# A helical minibinder against a MarR family regulator

The target was a MarR family transcriptional regulator from the Terrabacteria group, possibly a single domain of it: MLTVLPARTARDLAADSGLSAPDYEVLSTLSERDGRRRALKDLAAKMEWSRSRLSHHIDRMEVRDLVERHPDPSDARGCVIGLTDHGFEILEQAAPHHVRSVRRRLVDHLTSDELRVLERISSRIADLPDA

The starting binder, 94 residues long, was: GAEKLRELAAFAFAYIDRAEEEGTEEAFNEALLAFLDFAKGLYEWLEALEAIEEEEEEELTEEQEAEHRELMKLFRRANRRMKRLERRQQRRQQ

In silico complex, binder last:
């Protein structure tokens, strides 16, 4: 049966398969700051989006546990958007050099039969009910 | 629609209540599955709202905005409680 770790991993992968360009831009922009946080208004300005449009996009990312909202100490009506640990992990996995390098090294150390079994197991895990 | 999501949220909260009281791994796993059902449904509903805004170039109605705020409040409440439960389970397993 599903354990806590596989269920979280399956949810994260299912929710984030195929990051959109705006998703990636938000995540990468947040990762540039030391605190991994940026005021919503500043992020909207950088992306050249309205605050409302970005706020709705952030809600969708929040449901996927990619980002989180914090109160903005300088603006009671505003918020600060932060990168979650999961969001950072997904961003790292989306970086082409990291994902390709890990996959290639794994393939280099497995036999054809082991790859076939791993592929079958991965397919079964992706097909498990995650919600 | 929004009515189904309220139903999924109610199920998630019921399982979260039970998991907080019992503290077992089984109760936690059941709460996690119910929470994931709610979260996935909410994500799909939010995607449908965005598609309407983009394709029709129209703002959401007042009713849609109110439902949006309501459902996000439910999600944030459930999510905070689930994260606390997850930390408790990780400490017991580690």
């Amino acid at each position: 049966m599903l354990t806590v770790l596989p269920a979280r991993t399956a949810r994260d992968l299912a929710a984030d398969s195929g990051l959109s360009a705006p998703d990636y831009e938000v995540l990468s922009t947040l990762s540039e700051r030391d605190g991994r946080r940026r005021a919503l208004k500043d992020l909207a300005a950088k992306m050249e989006w309205s605050r409302s449009r970005l706020s709705h996009h952030i809600d969708r990312m929040e449901v996927r546990d990619l980002v989180e909202r914090h109160p903005d100490p300088s603006d009671a009506r505003g918020c600060v958007i932060g990168l979650t640990d999961h969001g950072f992990e997904i961003l790292e996995q989306a970086a082409p050099h990291h994902v390709r390098s890990v996959r290639r090294r794994l393939v280099d150390h497995l036999t054809s039969d082991e790859l076939r079994v791993l592929e079958r197991i991965s397919s079964r895990i992706a097909d498990l009910p995650d919600a | 629609g929004a009515e189904k999501l309220r139903e999924l949220a109610a199920f998630a909260f019921a399982y979260i209540d039970r998991a907080e009281e019992e503290g077992t791994e089984e109760a936690f796993n059941e709460a996690l599955l119910a929470f994931l059902d709610f979260a996935k449904g909410l994500y799909e509903w939010l995607e449908a709202l965005e598609a309407i805004e983009e394709e029709e170039e129209e703002e959401l109605t007042e009713e849609q905005e109110a439902e949006h705020r309501e459902l996000m409040k439910l999600f944030r409440r459930a999510n905070r409680r689930m994260k606390r439960l997850e930390r408790r389970q990780q400490r017991r397993q580690q």

The site centred on a target helix that presented H56, D59, R60, E62, V63 and R64, with D65 in the following loop and R69 on a strand. It was mostly polar and charged, with V63 as a small nonpolar patch. The binder met it with helices 2 and 3.

All structures and effects described here came from computation, and none from experiment. Each variant was built on the best design so far, the incumbent, and compared with it.

## The surface around target V63

The first variant carried L42Q, in binder helix 2, where the leucine had packed against target V63. The bottom line on L42Q was poorer predicted binding, and it was dropped. The glutamine still reached V63, but the pose shifted. Binder L46 gained contact with target D59 and binder E65 a hydrogen bond to target H56, while binder F75 lost target E62. A polar amide was probably a poorer partner for valine than leucine had been.

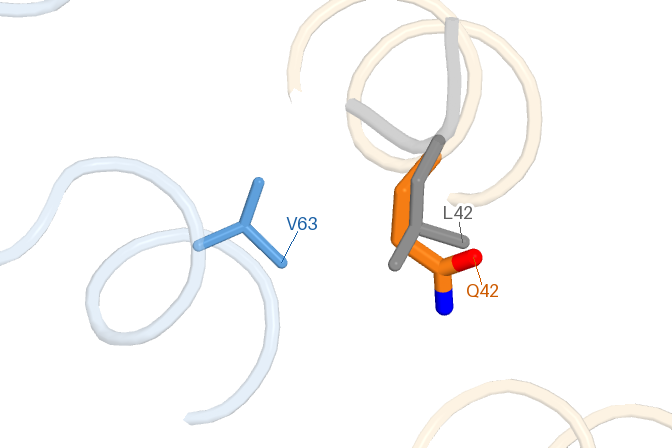
L42Q beside target V63, with the old side chain in gray, the new one in orange and target residues in blue. Here and below, any dashes link polar atoms that lie close in one sampled model; the text follows the consensus of the predictions, so the two can differ.

The next variant combined F35Q and M72F. Binder F35, in helix 2, had no consistent target contact, while M72, in helix 3, lay against target D59 and V63. As a result of the pair, predicted affinity decreased sharply, and the incumbent stayed. The model could not place the variant reliably. A rigid ring may have fitted badly where methionine had lain, but the loss of F35 could also have disturbed the binder's fold.

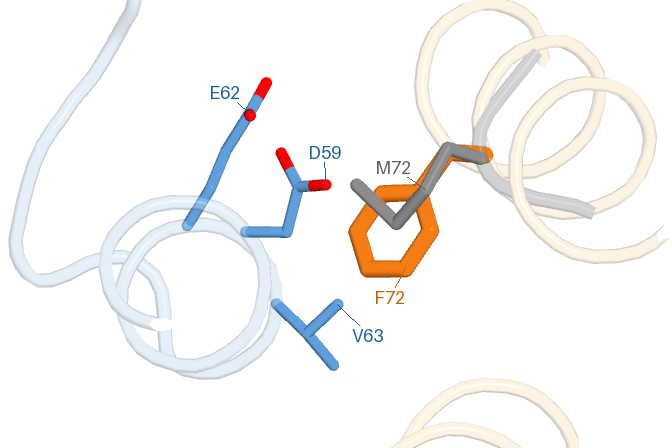
M72F near target D59, E62 and V63, with the variant laid onto the earlier design's pose.

## Along binder helix 3

Q93V changed the binder's penultimate residue, which had no lasting contact with the target. From what the model said, Q93V likely had little effect on binding, and it was not kept. The pose moved, but the valine found no regular partner either, consistent with a position outside the interface.

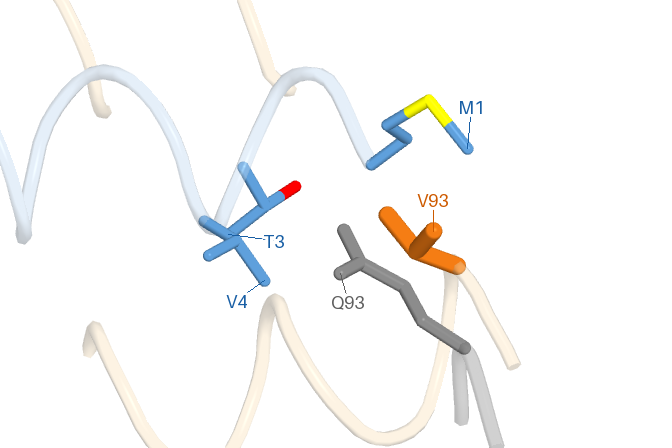
Q93V with target M1, T3 and V4.

F75L was examined next, at a binder phenylalanine that rested on target E62 and V63. Predicted binding was greatly diminished by it, and it was discarded. No dependable pose emerged. Leucine was still hydrophobic, so the result suggested that the size and flat face of the ring mattered for covering V63 and the aliphatic part of E62.

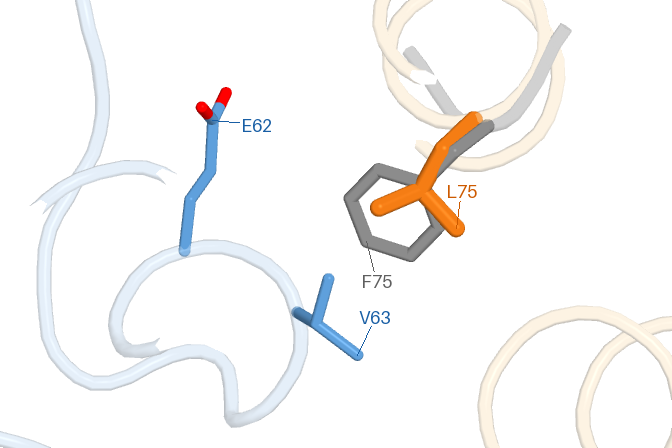
F75L beside target E62 and V63.

E86D shortened an acidic binder residue that had no persistent target contact. The bottom line was weaker predicted binding, so E86 stayed. The variant's placement was uncertain, and the contacts did not explain the loss. Aspartate's lower helix propensity was one possible cause.

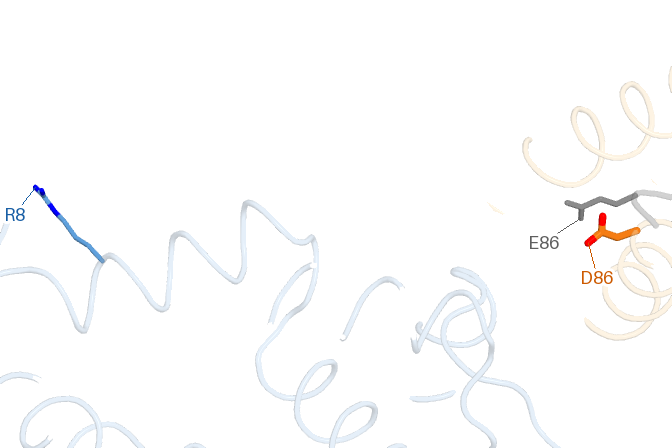
E86D with target R8.

E65R reversed the charge of a binder residue that only grazed target H56. As a result, modelled affinity fell steeply, and the variant was set aside. It had no well-defined pose. So light a contact hardly accounted for the drop, although the carboxylate may have been a useful partner for the histidine, and for a helix that also carried R60.

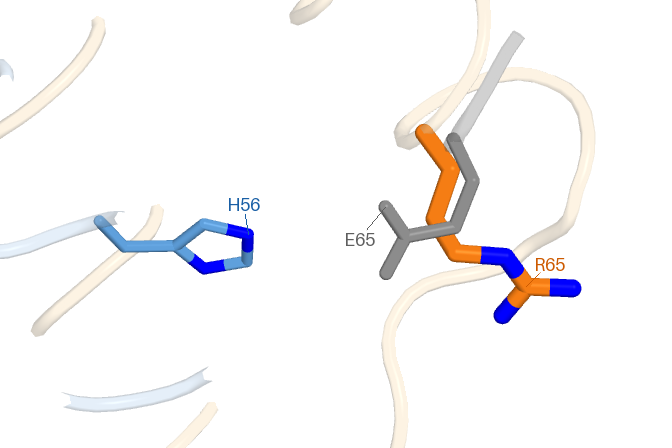
E65R beside target H56.

R76S altered a binder arginine that formed salt bridges with target D59 and E62 and packed against E62, while sitting near the like charge of target R69. According to the model, R76S likely weakened binding a great deal, and it was rejected. The complex could no longer be predicted with confidence. Serine had neither the reach nor the charge to engage the acids, which apparently outweighed any relief from repulsion by R69.

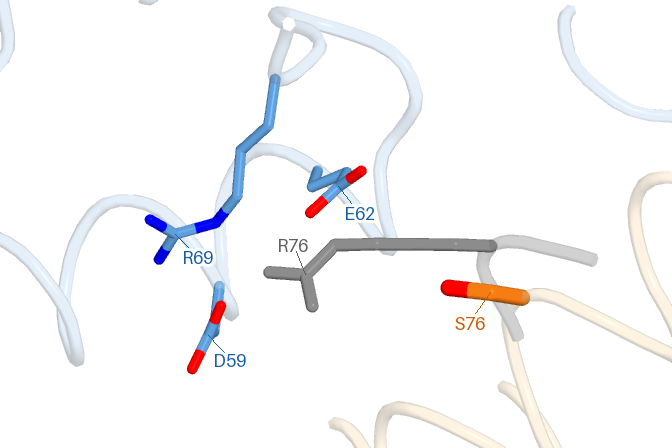
R76S with target D59, E62 and R69.

## Binder helices 2 and 3 across the target helix

D37M and H68D were examined together. Binder D37, in helix 2, had no regular partner on the target, whereas H68, in helix 3, leaned on target H56 and hydrogen-bonded to D59. Predicted binding was diminished, and neither substitution was kept. The pose was unresolved. An aspartate facing D59 would be expected to repel it, though a contribution from D37M could not be excluded.

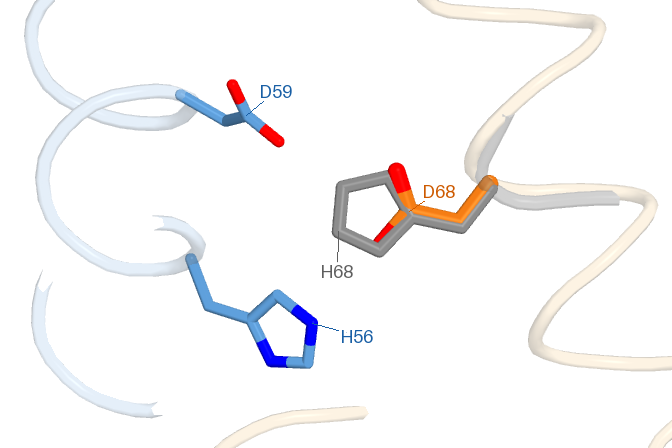
H68D near target H56 and D59, with the variant laid onto the earlier design's pose.

A39V and L42F both enlarged helix 2 side chains near target V63, which binder A39 had brushed and L42 had packed against. The bottom line on this pair was poorer predicted binding, and the incumbent stood. The model settled on no clear arrangement. The extra bulk may have crowded V63, but either substitution could have been responsible. Both variants at position 42 were consistent with a preference for a medium-sized aliphatic side chain.

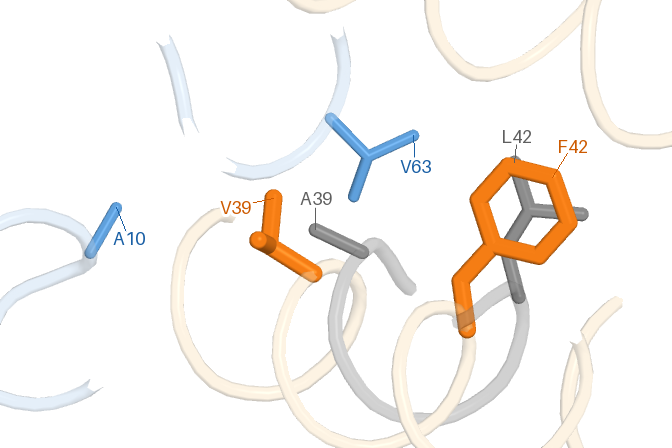
L42F and A39V with target A10 and V63.

Another variant paired L46Q with M72I. Binder L46 had lain along target R60, and M72 across D59 and V63. As a result of these substitutions, computed affinity dropped heavily, and both were abandoned. No trustworthy pose was found. Glutamine made the surface against the arginine's aliphatic stem more polar, and isoleucine put a branch close to the backbone at position 72. Either might have spoiled the packing.

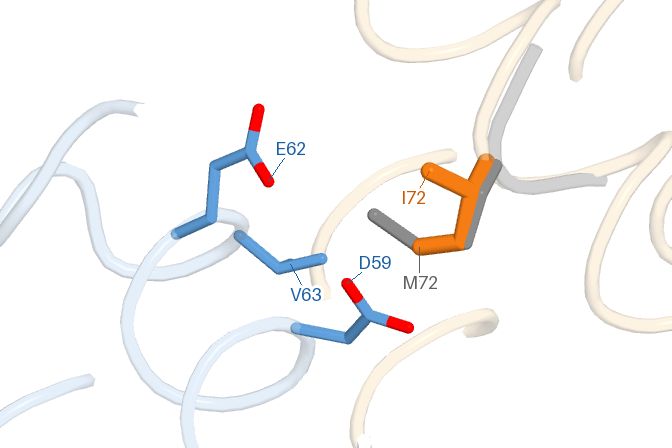
M72I near target D59, E62 and V63, with the variant laid onto the earlier design's pose.

## Facing target R60 and D59

E50Q removed the charge from a binder helix 2 glutamate that packed against target R60 and formed a salt bridge with it. From what the model said, E50Q likely enhanced binding, and the variant became the incumbent. The pose shifted, and Q50 kept the packing while hydrogen-bonding to R60. Binder E47 already paired with that arginine, so a second acid may have been unnecessary, and a neutral amide would cost less to strip of water.

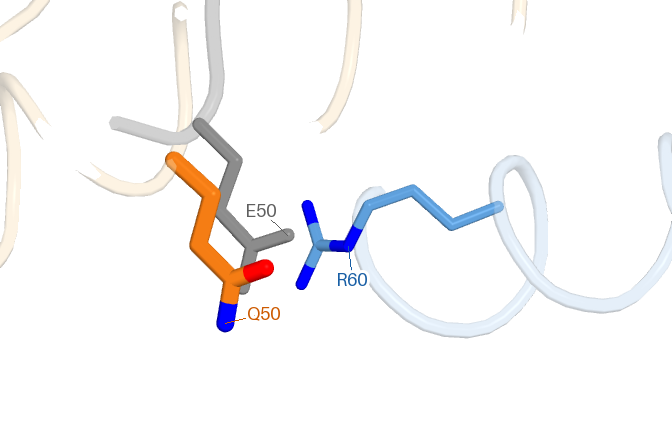
E50Q beside target R60.

H68R was then examined on the E50Q background, replacing the binder histidine that touched target H56 and hydrogen-bonded to D59. Predicted binding was enhanced by it, and it was carried forward. R68 formed a salt bridge with D59 and both packed against and hydrogen-bonded to H56, although it came near target R69. As the pose adjusted, binder L36 reached target T9, binder L46 reached D59, and binder loop residue L60 reached H56. A long cationic side chain seemed to suit D59, in keeping with the setback in the variant containing H68D.

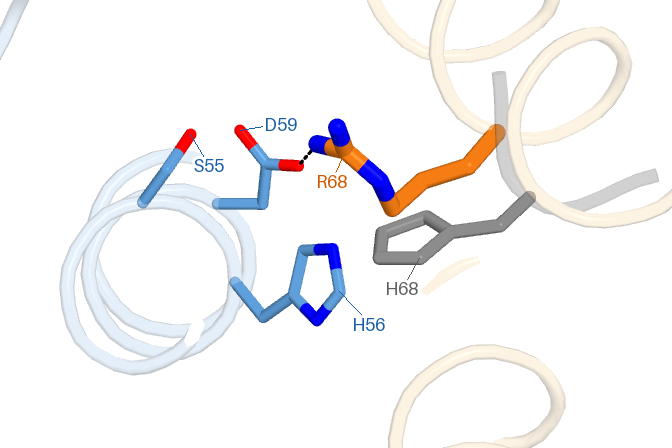
H68R with target S55, H56 and D59.

M72Y changed only the binder methionine, which by then spanned target D59, E62 and V63. The bottom line was much poorer predicted binding, and M72 was retained. The variant could not be positioned with any certainty. Unlike the earlier paired substitutions, this one isolated position 72. Together, the results with phenylalanine, isoleucine and tyrosine suggested a space best filled by a slender, flexible chain.

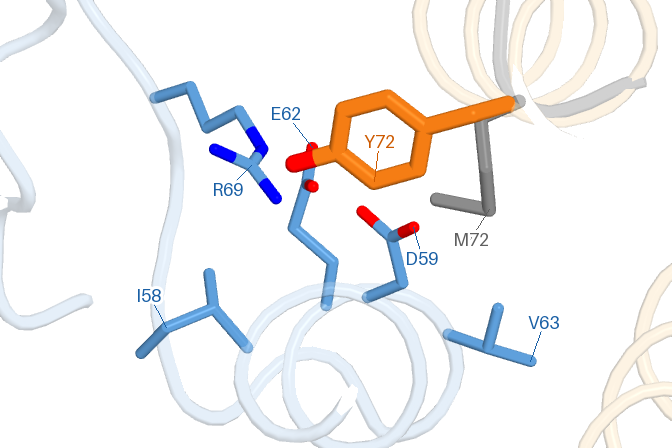
M72Y near target I58, D59, E62, V63 and R69, with the variant laid onto the earlier design's pose.

A39S and Y43L came together in binder helix 2. In the incumbent, A39 skimmed target L13 and V63, and Y43 packed against V63 and R64. As a result of the pair, predicted affinity increased, and both joined E50Q and H68R in the new incumbent. S39 remained at the edge of V63, while L43 lay against R60 and R64. Binder L36 lost target T9, and binder E47 lost its salt bridge to R60. Leucine may have nestled better against the arginine stems, but neither substitution was tested alone, so the credit could not be assigned.

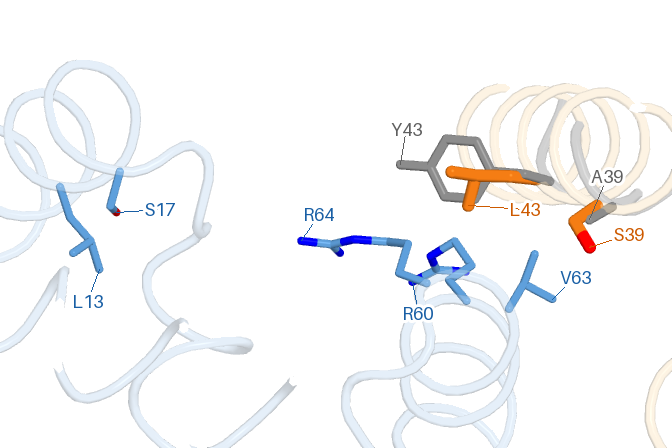
Y43L and A39S with target L13, S17, R60, V63 and R64.

## Outlying positions and the flanks of target H56 and R60

L33D put a charge at a binder helix 2 position with no sustained target contact. The model indicated that L33D likely diminished binding severely, and it was not adopted. No reliable complex was predicted. Interface contacts offered no explanation, but aspartate may have destabilized the helix or its packing within the binder.

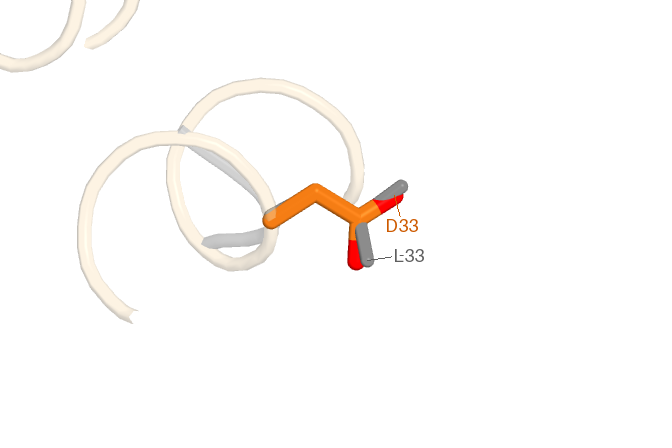
L33D, with the variant laid onto the earlier design's pose and no target residue close enough to draw.

E21A in binder helix 1 and R80K in helix 3 were examined together. Neither original residue held a contact with the target. Predicted binding was essentially unaffected, and the incumbent remained. The new side chains did not engage the target either, so these positions appeared to tolerate at least this pair of substitutions.

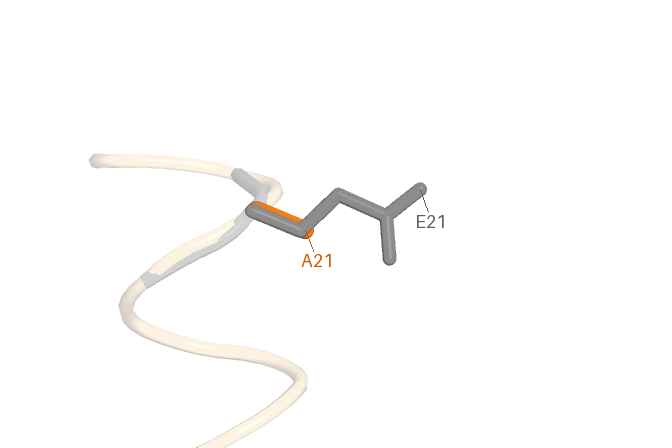
E21A, with the old binder laid onto the new pose and no target residue close enough to draw.

E65Y replaced a binder glutamate that, in the incumbent, hydrogen-bonded to target H56. The bottom line on E65Y was poorer predicted binding, and E65 was kept. The tyrosine packed against H56 instead, while binder R68 lost its own hydrogen bond to H56 and came near the like charge of target R60. Ring packing apparently did not make up for the polar network. With E65R, this pointed to a preference for the carboxylate.

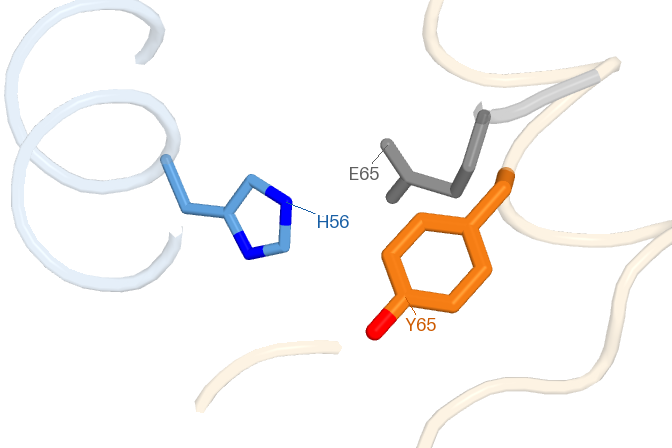
E65Y beside target H56.

E47A trimmed a binder helix 2 glutamate that now made only glancing contact with target R60. As a result, predicted affinity decreased greatly, and the substitution was rejected. The pose became indeterminate. The remaining contact was too slight to explain this. With position 50 already neutral, E47 may have supplied needed negative charge near R60 even without a salt bridge.

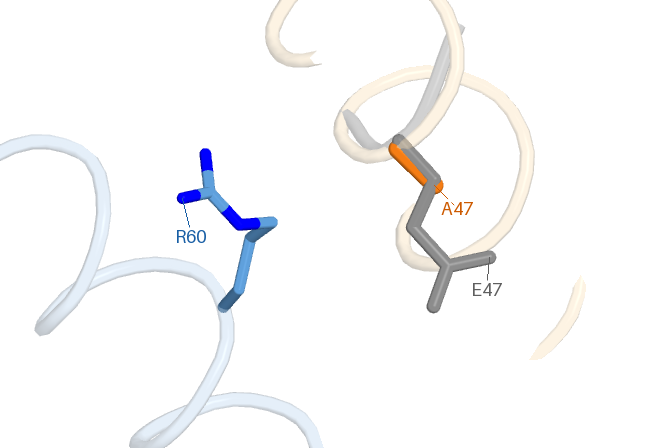
E47A near target R60, with the variant laid onto the earlier design's pose.

## The resulting interface

The best design carried A39S, Y43L, E50Q and H68R. It was predicted to bind far better than the starting design, with a confidently modelled interface.

Its sequence was: GAEKLRELAAFAFAYIDRAEEEGTEEAFNEALLAFLDFSKGLLEWLEALQAIEEEEEEELTEEQEAERRELMKLFRRANRRMKRLERRQQRRQQ

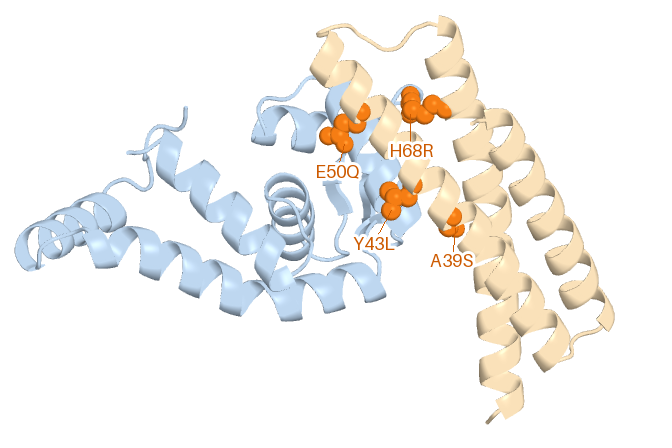
The whole final complex, with the target in pale blue, the binder in pale orange and the side chains that differ from the start as orange spheres.

## What the predictions favored against this target

The predictions favored closely fitted nonpolar side chains around target V63: leucine at binder position 42, flexible methionine at 72 and an aromatic ring at 75. Against the stems of target R60 and R64, the best design placed L43, with L46 also on R60, though neither was tested in isolation. Neutral Q50 was preferred to glutamate as a partner for R60, with an acid retained nearby at binder position 47.

Target D59 and E62 called for long, positive side chains, supplied by binder R68 and R76. Target H56 was best served by hydrogen bonds from binder E65 and R68, with binder L60 packed alongside. Binder K83 paired with target D65 and E68 but was never varied.

The predictions argued against rings or branching at binder position 72, a polar or bulky residue at 42, a smaller side chain at 75 or 76, an acid facing target D59, and removal of the acids at binder positions 47 and 65. The evidence on branching at 72, bulk at 42 and an acid at 68 came only from paired substitutions. Aspartate at binder positions 33 and 86 was also disfavored, so a lack of target contact did not make a position safe to change.